The target is a bacterial DUF1364 family protein.

Target sequence: MNWRSEKLLAAARDLPCQRCGASDGTVVAAHSNQLRDGKGRSIKAHDYRIAALCYRCHMEIDQGSKMSREERVEAWESAHRRTIGALFEAGRIVCNGR

Starting antibody Fv, with each chain numbered sequentially: VH: QVQLTESGPGLVAPSQSLSITCTVSGFSLEGVEIHWVRQPPGKGLEWLVVIFNVGSTGYNSALKSRLSISKDNSKSQVFLKMNSLQTDDTAMYYCARGVSMSYWGQGTTLTVSS VL: DIELTQSPATLSVTPGDSVSLSCRASQSTFGELHWYQQKSHESPRLLIKYVSTLESGIPSRFSGSGSGTDFTLSINSVETEDFGMYFCQQREVQSATFGGGTKLEIK

Modelled complex:
């Protein structure tokens, strides 16, 4: 069963686009399309494998014909790392432990 | 097959404006971002500006008031403009492609001199 | 604004030596730290992306490591073709910064 957190998705939607920097009200928590992240037919990847992307960047990375698959994966992975980092620095993600 | 080629005026007088073009081939500007980076003679690299595939931009904060970037996707061209040139703007100017700047042009030299 | 401090400024070595070049960032990069080589009269060339990922076509004697704010480019057994400038670069969403560079020169 893939990991799910609506709170994490909502927190990601509060960020500017982690590819182009847009704060245009269209930012979504874009899931990975990679099978190793739990992606399947009609099954989204784990909610911890998300990137905050505006509508246009999300379209180009997910469905665009102007980028190779390798370029789309690289762009998504970069945006994902920035998303998680930004959420930790903003205190939206915290580590609870000793 | 991926190519970036910079072209510009070569020599410009102080206080004038620079306009440099990056012409690309082997890919679409609608798919990737383009950066401008400069290198003064004998010195290191200074990042200037990015234009994203979707048209948004980011600027070096120290130079933002003097820089602008635009592109024409149909001509496969990216345009850098810099105002109020001084002698310390003398440098090699490169365009580079992608999130990690994996492809670079050969550069074009700008000399700012009276 | 993020600053990158590279050290040493110059490193003089004999071919066959193994070396490490340092890059220190003023803030965490979230893995957006890249390394470039620039030989005399050439454009920069990407060597290592995302701290430790070797770019296609780059010899395996190059490697990258580090985390947080401290990063290292290592060259195992320097070859004569390796002499030149090395730059680290840190990427933010809408900006990038290069370090001042390390010159690798023959002793």
């Amino acid at each position: 069963m893939n990991w799910r957190s609506e709170k994490l998705l909502a927190a990601a939607r509060d960020l500017p686009c982690q590819r182009c920097g847009a704060s245009d009200g269209t930012v979504v928590a874009a899931h990975s399309n990679q099978l190793r992240d739990g992606k399947g037919r009609s099954i989204k990847a784990h909610d911890y494998r998300i990137a905050a992307l505006c509508y246009r960047c999300h379209m180009e990375i997910d469905q665009g014909s102007k980028m190779s698959r390798e370029e789309r994966v690289e762009a998504w992975e970069s945006a994902h790392r920035r998303t998680i980092g930004a959420l930790f620095e903003a205190g939206r993600i915290v580590c609870n432990g000793r | 097959q991926v190519q970036l080629t910079e072209s510009g005026p070569g020599l410009v007088a102080p206080s004038q404006s620079l306009s440099i073009t990056c012409t690309v081939s082997g890919f679409s500007l609608e798919g990737v971002e383009i950066h401008w980076v400069r290198q003064p003679p004998g010195k290191g690299l200074e990042w200037l500006v990015v234009i994203f595939n979707v048209g948004s931009t980011g600027y070096n904060s120290a130079l933002k008031s003097r820089l602008s970037i635009s592109k024409d996707n149909s001509k496969s061209q990216v345009f850098l403009k810099m105002n109020s040139l001084q002698t310390d703007d003398t440098a090699m100017y490169y365009c580079a492609r992608g999130v990690s700047m994996s492809y670079w042009g050969q550069g074009t030299t700008l000399t700012v001199s009276s | 604004d993020i600053e990158l401090t590279q050290s040493p400024a110059t490193l003089s070595v004999t071919p066959g030596d193994s070396v490490s070049l340092s890059c220190r960032a003023s803030q965490s990069t979230f893995g957006e730290l890249h390394w470039y080589q620039q030989k005399s009269h050439e454009s920069p060339r990407l060597l290592i992306k995302y701290v430790s990922t070797l770019e296609s076509g780059i010899p395996s004697r190059f490697s990258g490591s580090g985390s947080g704010t401290d990063f290292t480019l290592s060259i195992n057994s320097v070859e004569t073709e390796d002499f030149g400038m090395y730059f680290c670069q840190q990427r933010e969403v809408q900006s990038a910064t290069f370090g001042g560079g390390t010159k690798l020169e023959i002793k």

Every structure and binding effect described here is a computational prediction, not a measurement.

## Heavy V54M and light F30Y

We begin with heavy V54M and light F30Y. Heavy V54, in CDR-H2, rests against target C20, R56 and C57, with a backbone hydrogen bond to R56. Light F30, in CDR-L1, lies on target G85 and E89.

The predicted effect on binding is detrimental, so the start remains our working design. The complex cannot be placed reliably, and we cannot say which substitution is responsible.

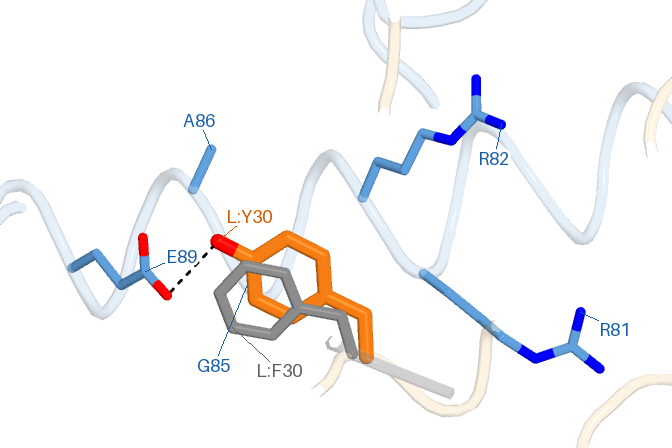
Light F30Y near target G85 and E89, with the old side chain gray, the new one orange and target residues blue. Here and below, any dashes link polar atoms that lie close in one sampled model; the text follows the consensus of the predictions, so the two can differ.

## Heavy E30W and light K49H

Next come heavy E30W and light K49H. Heavy E30, in CDR-H1, forms a salt bridge with target K66, while light K49, in the framework, only grazes target E74.

Predicted affinity decreases sharply relative to the working design, and no dependable binding mode emerges. Tryptophan cannot supply the charge that pairs with K66, a plausible cost, although the histidine may contribute too.

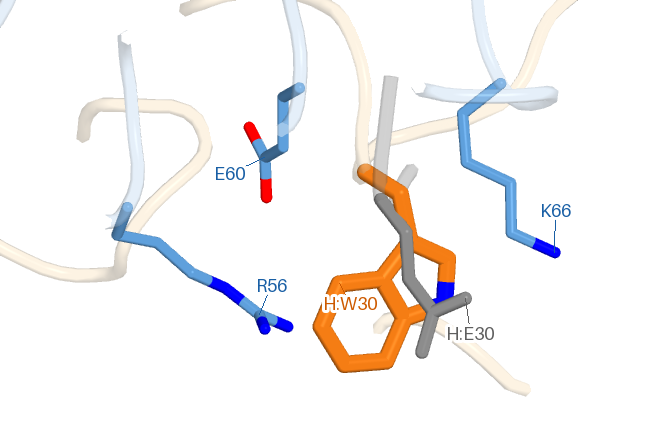
Heavy E30W with target R56, E60 and K66.

## Heavy F52P and light R91L

Now we try heavy F52P and light R91L. Heavy F52, in CDR-H2, covers target R19 and C20. Light R91, in CDR-L3, sits near target R82, a like charge.

This variant looks like a much worse binder in the model, with an uncertain position on the target. Leucine should relieve the repulsion, but proline removes an aromatic surface and constrains the backbone, which may outweigh any benefit.

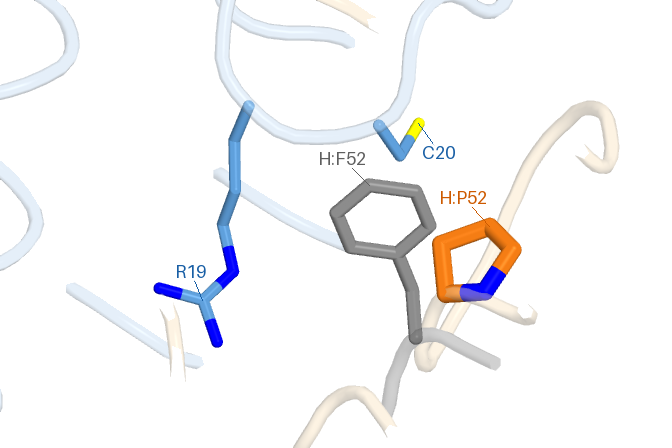
Heavy F52P with target R19 and C20.

## Light F30Y and E32Y

This variant combines light F30Y and E32Y in CDR-L1. Light F30 meets target G85 and E89, while light E32 hydrogen-bonds to target S78 and forms salt bridges with R81 and R82.

It is predicted to behave as a severely compromised binder, and its placement is unresolved. Removing an acid from beside these arginines is a likely penalty, though neither tyrosine is tested alone.

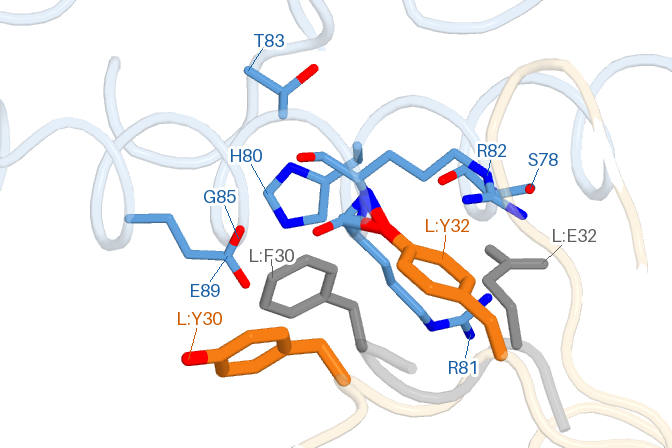
Light E32Y and F30Y with target S78, R81, R82, G85 and E89.

## Light V93R

Light V93R changes a CDR-L3 valine that nestles against target Q18 and R82.

Here the substitution lowers predicted binding substantially. With no trustworthy structure to inspect, we can only infer that a long, positive side chain fits badly in a compact site beside another arginine.

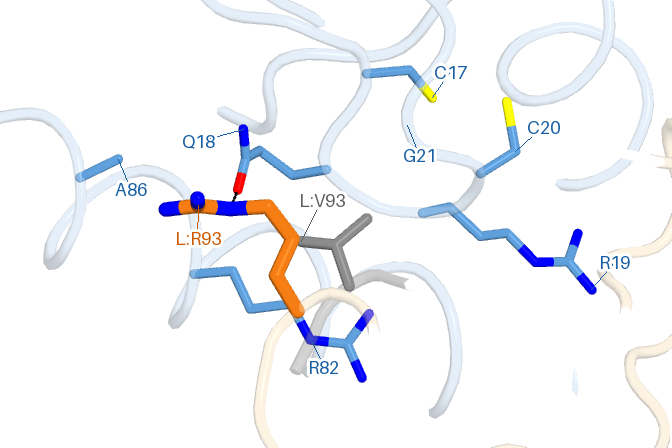
Light V93R with target Q18, R19, C20 and R82.

## Heavy V54K

Heavy V54K returns to the valine lying against target C20, R56 and C57.

With lysine introduced, predicted affinity falls steeply, and the model settles on no convincing complex. Positive charge beside R56 may hurt. Since the methionine variant also loses ground, the site may simply prefer a short, branched side chain.

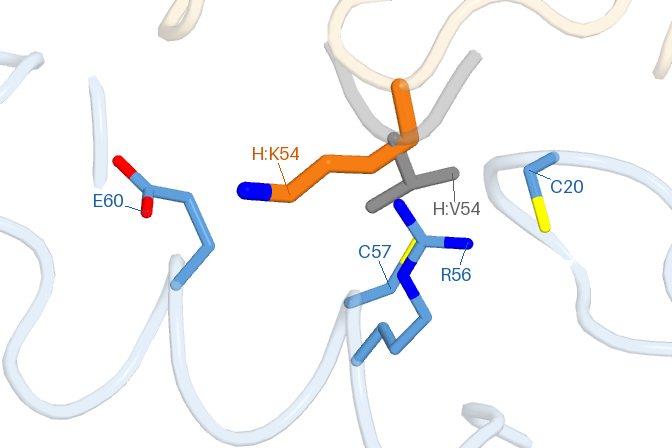
Heavy V54K with target C20, R56, C57 and E60.

## Heavy S100H

In CDR-H3, heavy S100H replaces a serine that hydrogen-bonds to target E74.

The computed effect is strongly detrimental, and the binding geometry is uncertain. Histidine can donate a hydrogen bond too, but its ring may be too bulky to do so from here.

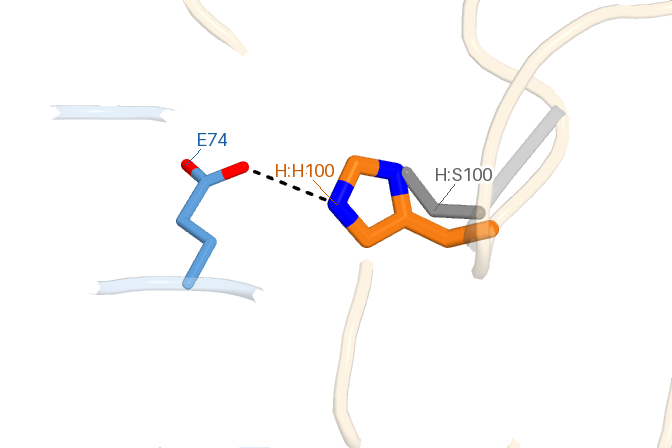
Heavy S100H with target E74.

## Heavy V32I and F52Y

Now consider heavy V32I and F52Y. Heavy V32, in CDR-H1, just brushes target R19 and E71, and heavy F52 lies over target R19 and C20.

Predicted affinity increases greatly, and this becomes the working design. Heavy Y52 keeps the ring's contacts and adds a hydrogen bond to the backbone of target R19, while heavy I32 reaches target M67. Elsewhere, the heavy G31 backbone bonds to target R19, and heavy V99 settles against target E74 and A75. These modest enlargements seem to tighten the fit, but we cannot divide the credit.

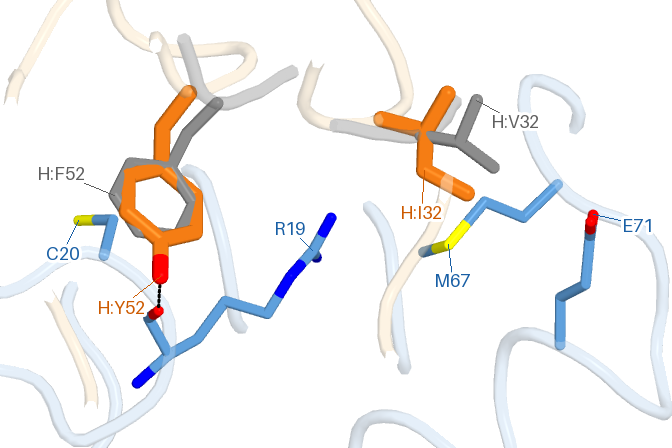
Heavy F52Y and V32I with target R19, C20, M67 and E71.

## Heavy R97K and light E92Q

Next are heavy R97K and light E92Q. Heavy R97, in CDR-H3, forms a salt bridge with target E71. Light E92, in CDR-L3, now has only glancing contact with target R82.

The variant looks like a better binder in the model, so we carry both substitutions forward. Heavy K97 preserves the salt bridge, light Q92 stays marginal, and heavy S28 and E30 gain contact with target K66. The contacts at the substituted positions do not explain the improvement.

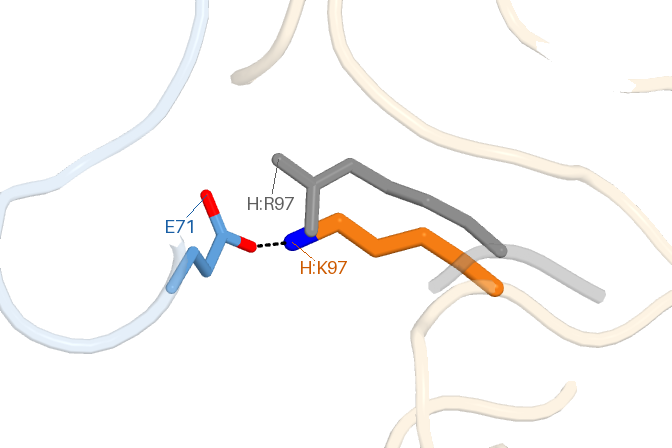
Heavy R97K with target E71.

## Heavy S100R and light E32M

We now pair heavy S100R with light E32M. Heavy S100 hydrogen-bonds to target E74. Light E32 hydrogen-bonds to target S78 and has a salt bridge to R82.

This variant is predicted to be a badly compromised binder. Heavy R100 makes a salt bridge with target E74, but heavy V99 loses contact there. Light M32 lies against target S78, R81 and R82 without the polar bonds. A new charge pair apparently cannot make up for what is lost.

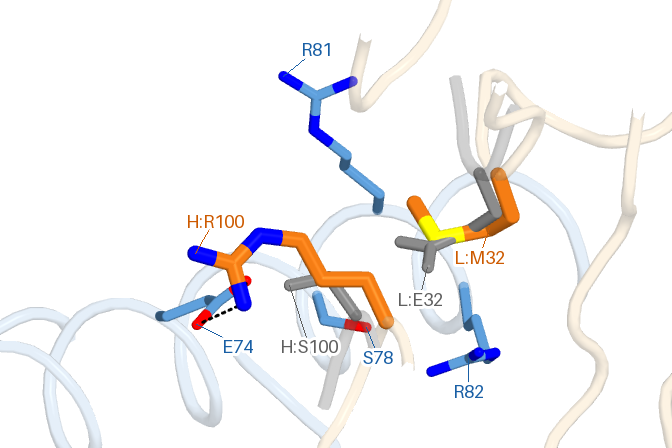
Light E32M and heavy S100R with target E74, S78, R81 and R82.

## Heavy N53H and S100D

Heavy N53H and S100D alter a CDR-H2 asparagine that skims target R19, C57 and E60, and the serine bonded to target E74.

Here the pair lowers predicted binding. Heavy H53 leans on target R19, but heavy D100 has no stable partner. Repulsion between aspartate and E74 is a reasonable explanation, although the histidine's effect is not isolated.

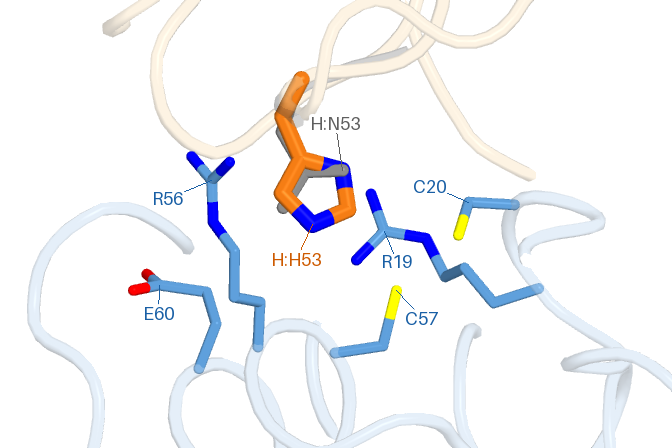
Heavy N53H with target R19, C57 and E60.

## Heavy G31D and light Q94L

Next we take heavy G31D and light Q94L. Heavy G31, in CDR-H1, bonds through its backbone to target R19. Light Q94, in CDR-L3, hydrogen-bonds to the backbone of target C20.

With these introduced, predicted affinity falls sharply, and the complex is poorly defined. Leucine cannot make glutamine's side-chain bond, and aspartate may crowd a place suited to glycine. Either could matter.

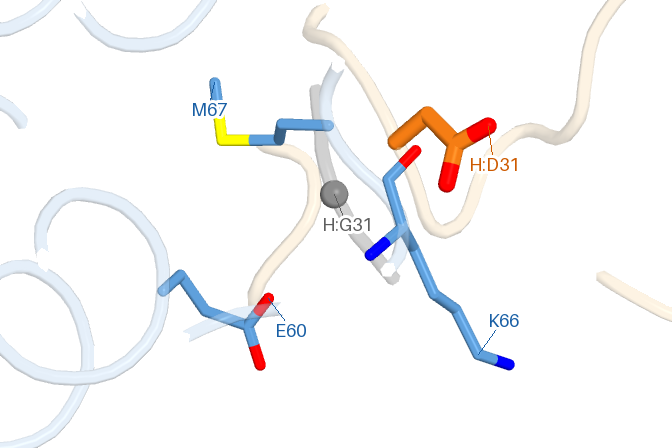
Heavy G31D with target E60, K66 and M67.

## Light V93P

Light V93P revisits the valine that now contacts target Q18, C20 and R82.

The predicted effect is favorable, and proline joins the working design. It keeps those contacts and adds target R19. Light S28 gains a hydrogen bond to target E89, heavy V54 gains contact with target C57, and heavy S56 trades its hydrogen bond to target C20 for packing. Unlike arginine, proline is compact and uncharged, and it may also steady the loop.

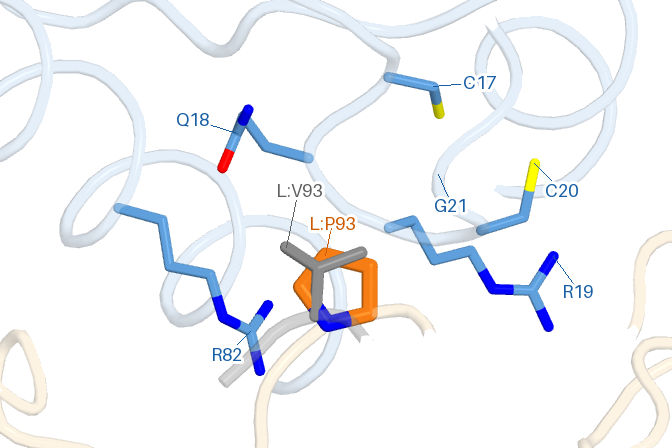
Light V93P with target Q18, R19, C20 and R82.

## Light Q94A

Light Q94A trims the glutamine that lies along target C20 and G21 and bonds to the C20 backbone.

Predicted affinity decreases relative to the working design. Alanine hardly reaches target R19 and C20. Although light E32 gains contact with target S78, heavy G31 and light P93 lose their hold on target R19, and heavy V54 loses target C20. Glutamine's reach and polar tip probably anchor this loop, which also fits the leucine result.

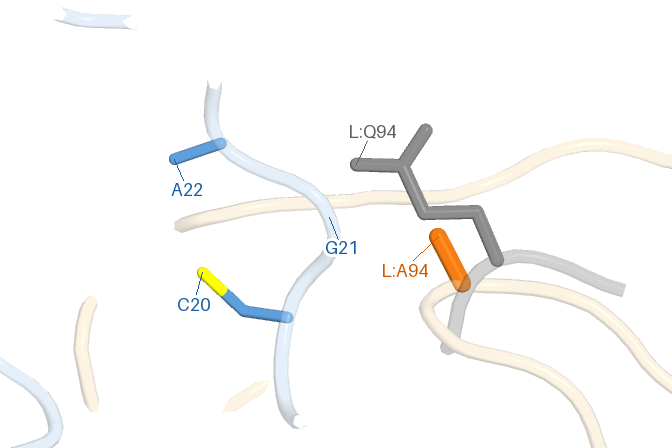
Light Q94A with target C20, G21 and A22.

## Heavy S100M

Heavy S100M again replaces the serine hydrogen-bonded to target E74.

The variant looks like a worse binder in the model. Methionine touches E74 without the hydrogen bond, and light S28, F30 and E32 lose interactions with target E89, R82 and R81, respectively. Taken together, the variants here suggest a site suited to a small, neutral hydrogen-bond donor.

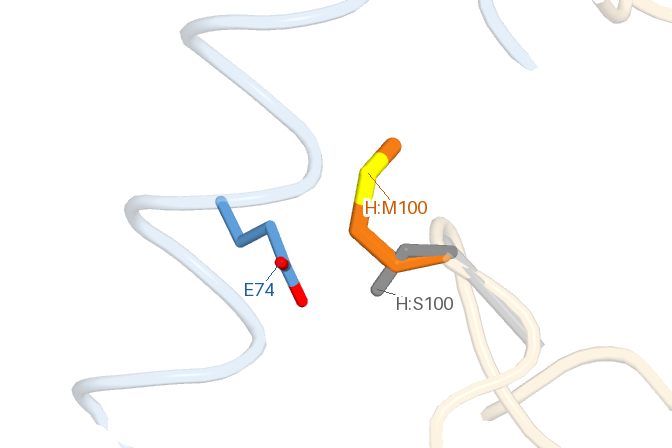
Heavy S100M with target E74.

## Heavy Y52S

Heavy Y52S changes the tyrosine that covers target R19 and C20 and bonds to the R19 backbone.

It is predicted to behave as a heavily compromised binder, so we keep tyrosine. Serine retains only the C20 contact. Heavy S56 swaps packing for its earlier hydrogen bond to target C20, while heavy I32 and V54 lose target E71 and C57, respectively. A hydroxyl alone seems insufficient: the ring probably provides both surface and reach.

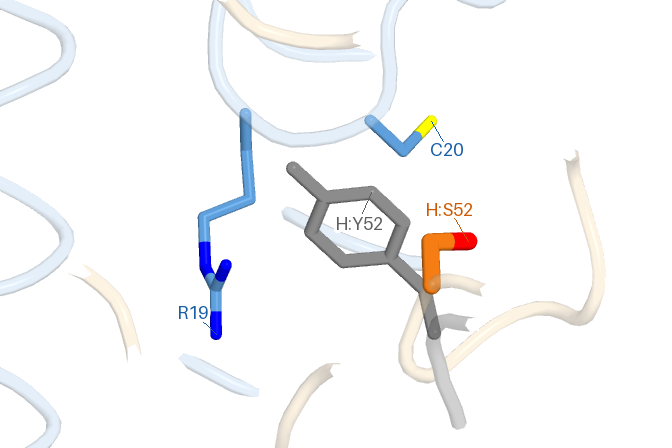
Heavy Y52S with target R19 and C20.

## What the predictions favor

The best design carries heavy V32I, F52Y and R97K with light E92Q and V93P. It is predicted to bind far better than the start, with a confidently modelled interface.

Final sequence: VH: QVQLTESGPGLVAPSQSLSITCTVSGFSLEGIEIHWVRQPPGKGLEWLVVIYNVGSTGYNSALKSRLSISKDNSKSQVFLKMNSLQTDDTAMYYCAKGVSMSYWGQGTTLTVSS VL: DIELTQSPATLSVTPGDSVSLSCRASQSTFGELHWYQQKSHESPRLLIKYVSTLESGIPSRFSGSGSGTDFTLSINSVETEDFGMYFCQQRQPQSATFGGGTKLEIK

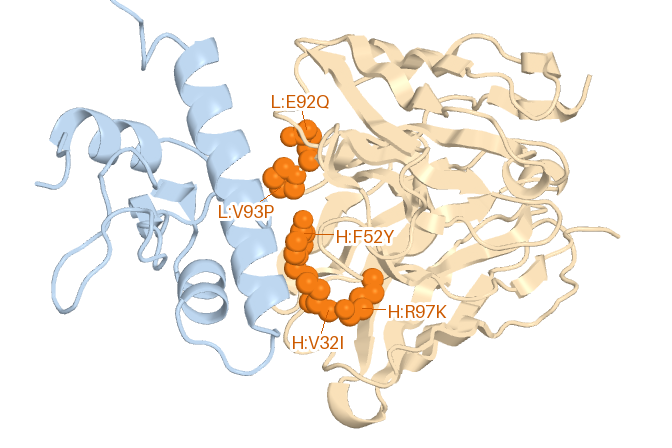
The final complex, with the target pale blue, the binder pale orange and side chains that differ from the start as orange spheres.

Around the target loop from Q18 to G21, the predictions favor a close fit with hydrogen bonds to the backbone. That means an aromatic ring at heavy 52, preferably tyrosine, a polar glutamine at light 94, and compact nonpolar residues at heavy 54 and light 93, where valine and proline do best.

Elsewhere, the favored design matches charges: heavy E33 with target R19, heavy E30 with target K66, heavy K97 with target E71, and light E32 with target R81 and R82. The evidence for these pairs comes from modelled contacts and combined substitutions. Target E74 is met by the small hydroxyl of heavy S100, along with heavy V99 and light Y50, while light F30 covers the helix near target G85.

The predictions argue against long, positive side chains at heavy 54 or light 93, bulk or negative charge at heavy 100, and removing the ring at heavy 52, the amide at light 94 or the acid at light 32.